The target is a bacterial BAG domain-containing protein.

Target sequence: MFINLGNSMSKMNNNGESGNSELKKEYEAYKMLQDWVKTVPKTIKELEKNEETDKLIKYKKQVKLVLQKLEDIKFALENED

Starting binder: SLVEKLAAALEAGDADASVKIIKRALNEIQRRVRRLKRQAGSGRARRKLRILRPLIRALVRELREAKENN

The two are predicted to dock like this:
């Protein structure tokens, strides 16, 4: 049975879990992305409603850049053979 | 490509399709990373996990910039 990791933000609670900070960074990235994706439809709708064309163009470019970073990760996972 | 499909969905104003494309990409990555972690006893799997670190940092940077410009 794998150990219970606990969800509390422990400052310094172990000496045998050297990879714990990397797991936390990965978890945070996926959480950030999941939370951010939920806001995309609302942000686009608001920019369109307010006729903020320049901001909308920039935002769409940022959305595409986020997906490009995901594709870079996918590519790295597929091509390490 | 998936980025081209996203660009088309964004130009069509199809925000729901845009979200689905991004979620699908993330779900696939998470499944592959979980599989890789189960193989972490192999040096090849550990090398792949190490290569992912800078790419995950680049993802976080893009997410932070996207949030700051909203």
């Amino acid at each position: 049975m794998f150990i219970n990791l606990g969800n509390s933000m422990s400052k310094m609670n172990n000496n045998g879990e050297s990879g714990n900070s990397e797991l936390k960074k990965e978890y945070e990235a996926y959480k950030m992305l999941q939370d951010w994706v939920k806001t995309v439809p609302k942000t686009i709708k608001e920019l369109e409603k307010n006729e903020e064309t320049d901001k909308l163009i920039k935002y769409k470019k940022q959305v595409k850049l986020v997906l490009q970073k995901l594709e870079d990760i996918k590519f790295a996972l597929e091509n390490e053979d | 490509s998936l980025v081209e499909k996203l660009a088309a969905a964004l130009e069509a104003g199809d925000a729901d399709a845009s979200v689905k494309i991004i979620k699908r990409a993330l779900n696939e990555i998470q499944r592959r990373v979980r599989r890789l972690k189960r193989q972490a006893g192999s040096g090849r799997a550990r090398r792949k996990l190490r290569i992912l670190r800078p790419l995950i940092r680049a993802l976080v940077r893009e997410l932070r910039e996207a949030k700051e410009n909203n």

All structures and effects on binding described here were computed, not measured.

## Design 1

With I22->V, L63->V and A66->I, the binder was predicted to bind far worse than the starting sequence, which remained the reference. V22 still met target V37, but the shorter V63 lost target M32, while I66 added target Y59. Thinner hydrophobic packing or crowding at position 66 may have contributed.

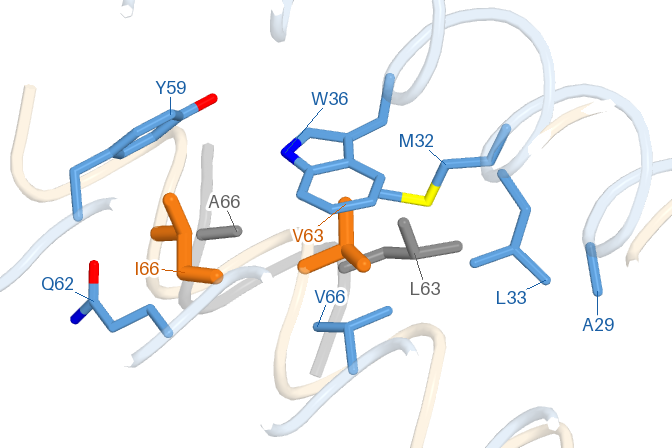
L63->V and A66->I near target M32, W36 and Y59, with old side chains gray, new ones orange and target residues blue. Throughout, dashed lines are the polar contacts of just the one model drawn; a bond that most other predictions lack is treated as absent in the text.

## Design 2

R53->H, A58->E and R64->M, all in helix 3, gave a poorer predicted binder. Histidine, being mostly uncharged, stayed against target E22 without arginine's salt bridge, and position 58 lost target K69. Packing between M64 and target M32 apparently did not compensate.

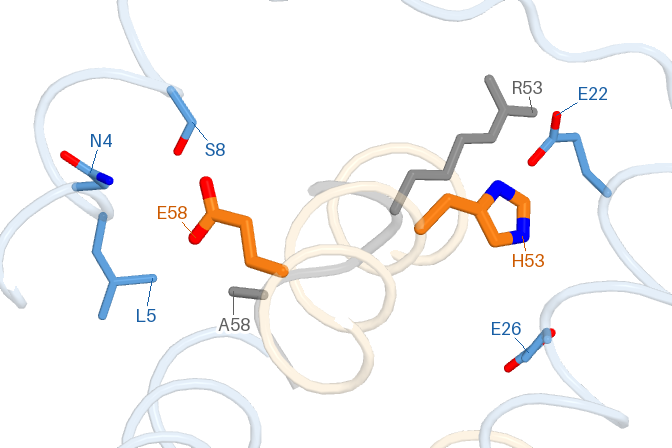
R53->H and A58->E with target E22 and E26, the old binder laid onto the new pose.

## Design 3

After L10->W, L59->W and R61->V, the modelled interface deteriorated sharply. W10 reached target I44 but lost the backbone hydrogen bond to target K60. W59 added target Y30, L33 and I73, and V61 only grazed the target. Binder L6 left target V63 and K64, suggesting that the bulky rings disturbed existing packing.

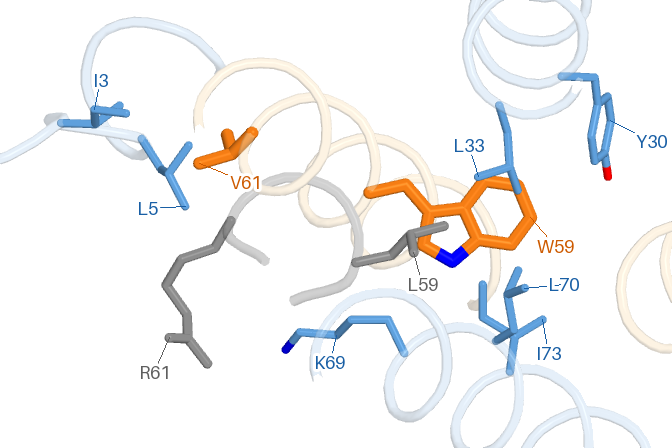
L59->W and R61->V with target I3, Y30, L33 and I73.

## Design 4

V3->I, E28->Q and I56->L left predicted binding about unchanged. I3 kept the same partners, Q28 replaced a salt bridge to target K74 with a hydrogen bond, and position 56 moved from target E26 to Y30. That salt bridge seemed dispensable, but the swaps were not kept.

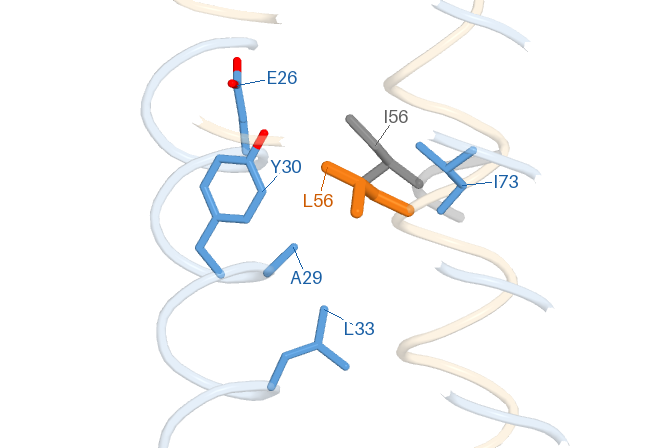
I56->L beside target E26 and Y30.

## Design 5

The design carrying V3->I, L36->F and E62->Y underperformed in silico. I3 again kept its partners, F36 settled against target L77, and Y62 added target V66. Binder V33 lost target L77, so the phenylalanine may simply have displaced an existing contact.

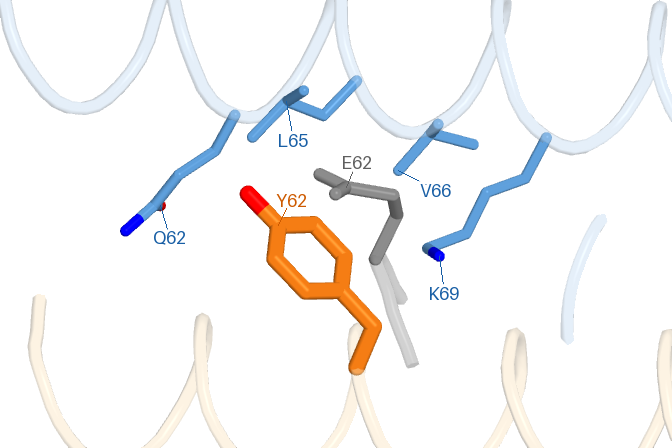
E62->Y beside target L65, V66 and K69.

## Design 6

Combining K37->Y, L55->W and E62->W was far inferior by the score. Y37 still lay against target L23 but could not form lysine's salt bridge to target E26. W55 found no new partners, and W62 lost target K69. Trading complementary charges for aromatic bulk was a plausible cause.

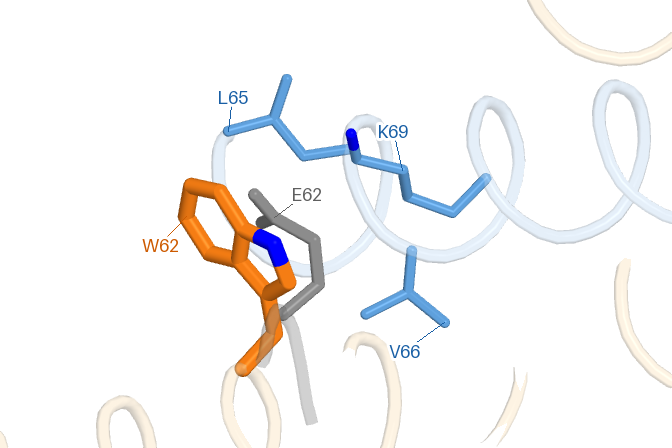
E62->W with target L65, V66 and K69.

## Design 7

K37->R, I56->F and E65->R produced a better predicted binder, which became the reference. In helix 3, isoleucine 56 had touched only target E26, whereas phenylalanine spanned target E26, Y30 and I73. R37 preserved the salt bridge to target E26, and R65 the backbone hydrogen bond to target Q62. The ring's wider reach was the likeliest explanation, although it was not tested alone.

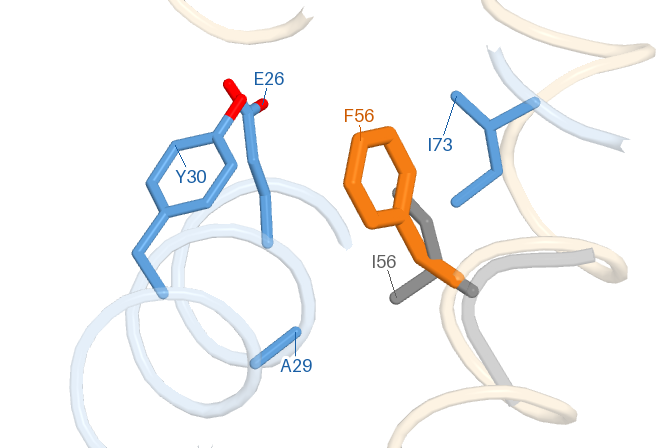
I56->F among target E26, Y30 and I73.

## Design 8

With V3->P, I22->L and N70->P, the modelled interface improved, and all three swaps joined the reference. In helix 2, L22 kept target V37 and exchanged target L33 for W36 and L67, a hydrophobic setting suited to leucine. P3 met target E71 instead of Q68, and the terminal P70 rested on target Y59, which asparagine had only brushed. Proline's rigidity may have steadied the binder's ends.

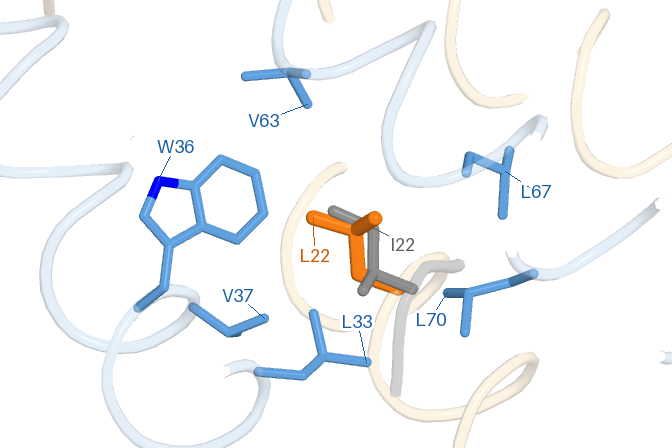
I22->L among target L33, W36, V37 and L67.

## Design 9

A binder with A15->L, R44->E and A66->L was predicted to bind worse than the new reference. Both leucines gained partners: target I44 and K45 for L15, target Y59 and Q62 for L66. However, R44 had hydrogen-bonded to the backbone of target E80, and glutamate put a like charge beside that residue, probably causing repulsion.

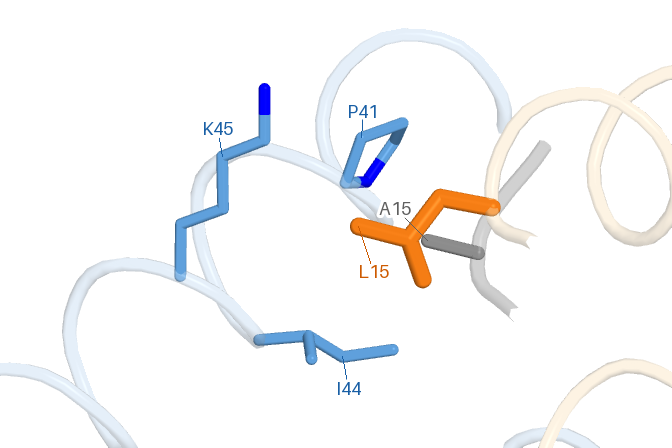
A15->L near target P41, I44 and K45.

## Design 10

R37->K, F56->I and P70->N, each restoring a starting residue, underperformed heavily in silico. K37 made no salt bridge to target E26, I56 retained only target Y30, and N70 left target Y59. This supported the reference residues as a group, without separating their contributions.

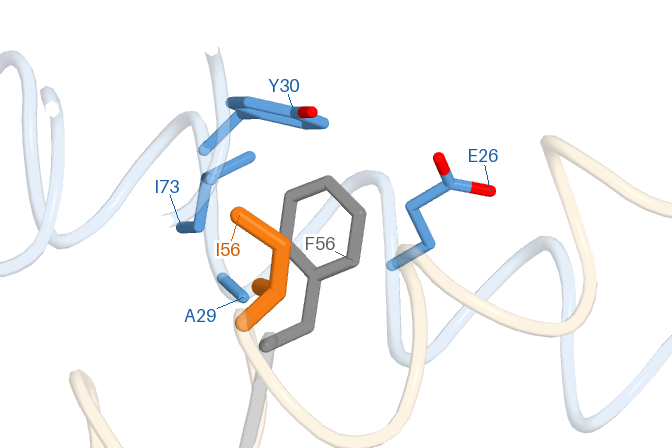
F56->I with target E26, Y30 and I73.

## Design 11

K5->E, I21->V and E62->L came out level by the score and were not retained. Position 5 had no lasting target contact either way, V21 sat closer against target L67, and L62 kept target L65 and V66 while losing K69. A negative charge at position 62 therefore appeared optional.

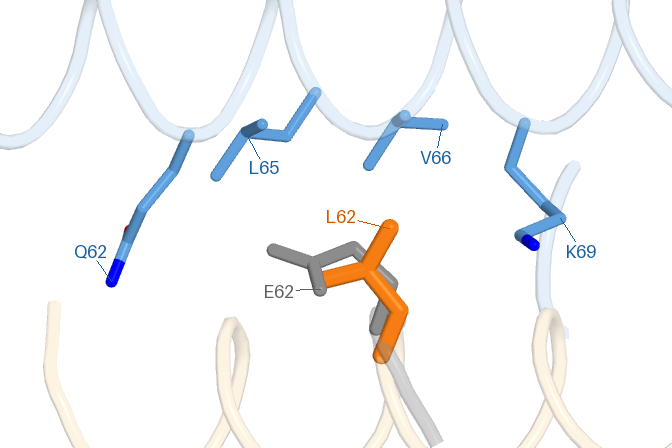
E62->L beside target L65, V66 and K69.

## Design 12

Predicted binding hardly moved with L22->I, L52->A and N69->F, so the reference stood. I22 still met target W36 and V37, and even alanine at 52 reached target L77. F69 traded a backbone hydrogen bond to target Q62 for packing against target K55, K58 and Y59. Either leucine or isoleucine seemed acceptable at 22.

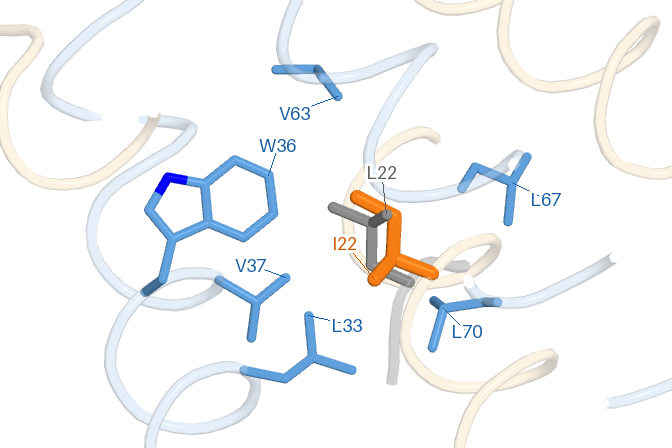
L22->I among target L33, W36, V37 and L67.

## Design 13

The swaps R32->K, E62->Y and A66->V were together inferior by the score. K32 kept the salt bridge to target E78, Y62 kept glutamate's partners, and position 66 moved from target W36 to Q62. Elsewhere, binder R64 lost its salt bridge to target E28. The contacts singled out no clear cause.

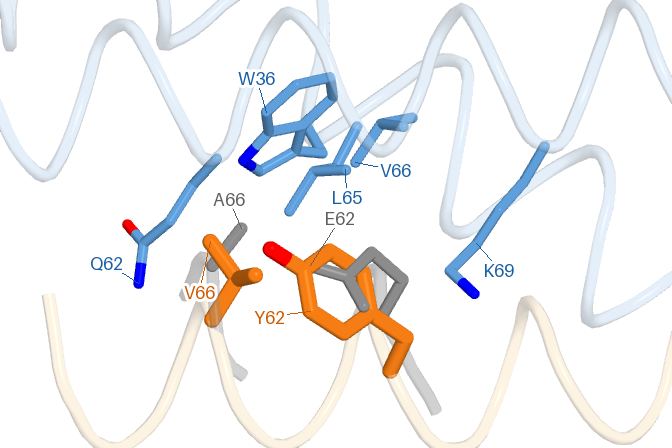
E62->Y and A66->V near target W36, Q62 and K69.

## Design 14

A25->V, K48->H and R64->D made a much poorer predicted binder. V25 added target L67, but H48 lost lysine's hydrogen bond to the backbone of target L77, and D64 lost arginine's salt bridge to target E28. Long, positive side chains probably suited these acidic stretches of the target better.

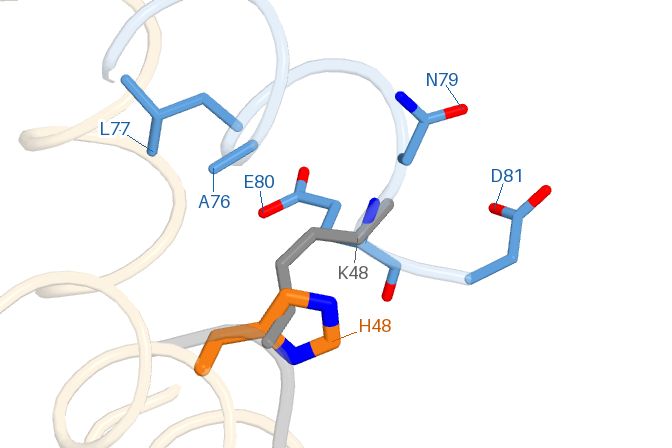
K48->H near target L77, E80 and D81.

## Design 15

The modelled interface deteriorated greatly with L22->P, L52->H and E62->L. The binder adopted a different pose, in which P22 lost target V37 and L67, H52 hydrogen-bonded to target Y30, and position 62 left its former partners. Since L62 had been tolerated in design 11, suspicion fell on proline distorting helix 2 or on the more polar histidine.

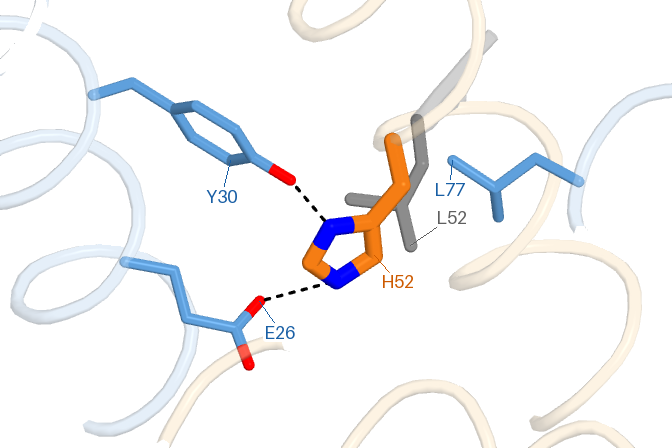
L52->H with target E26, Y30 and L77, the old binder laid onto the new pose.

## Design 16

With A25->F, I29->Y and R37->I, all in helix 2, the design was predicted to bind far worse. F25 added target I73 and K74, Y29 left target L70 and hydrogen-bonded to target E26, and I37 lost the salt bridge to that glutamate. The pose shifted, perhaps to accommodate the rings, and binder L6 came away from target V63 and K64.

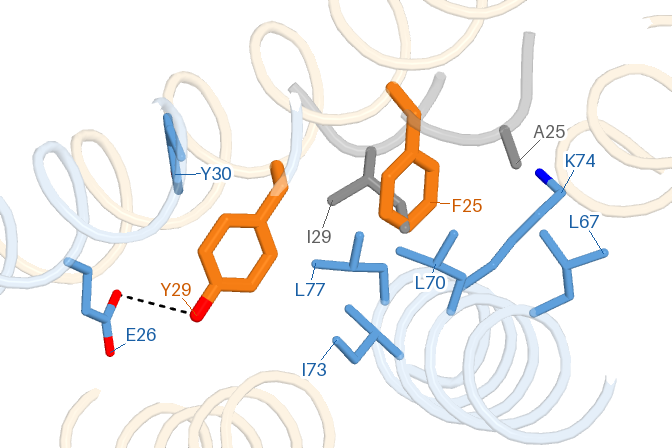
I29->Y and A25->F among target E26, L70, I73 and K74.

## Design 17

E62->H, L63->V and A66->V roughly matched the reference in silico and were not adopted. H62 gained hydrogen bonding to target Q62, V63 kept all of leucine's partners, and V66 added target Y59 and Q62. Valine at 63 was thus tolerable here, where, unlike in design 1, it still reached target M32.

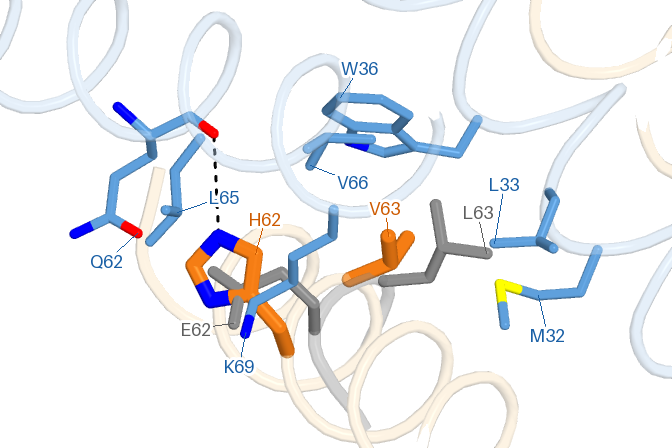
L63->V and E62->H near target M32, W36, Q62 and V66.

## What the predictions favored

The best overall was design 8, which carried V3->P, I22->L, K37->R, I56->F, E65->R and N70->P.

Final binder: SLPEKLAAALEAGDADASVKILKRALNEIQRRVRRLRRQAGSGRARRKLRILRPLFRALVRELRRAKENP

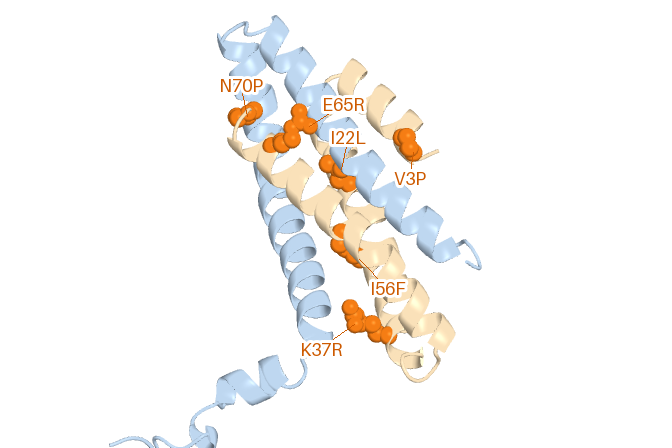
The final complex, with the target pale blue, the binder pale orange and side chains that differ from the start as orange spheres.

The predictions favored a mostly aliphatic binding face. Binder L6 and L10 covered target V63 and K64, while binder L22, L26, I29, L59 and L63 covered target L33, W36, V37, L70 and I73. Position 22 accepted leucine or isoleucine. Phenylalanine appeared preferable at 56, where it could span target Y30 and I73.

Around this core, the models favored long, positive side chains: binder R32, R37, R53 and R64 paired with target E78, E26, E22 and E28, respectively, and binder R44 and K48 reached the backbone near the target's C terminus. Prolines suited the binder's ends, at 3 and 70.

The predictions argued against removing the charges at 37, 44, 48, 53 or 64, placing proline at 22, or putting large aromatic residues at 10, 25, 29, 55, 59 or 62. Extra contacts often came with losses elsewhere, and no design that enlarged A66 was a better predicted binder. Because swaps always came in groups, each preference for a single position remains an inference.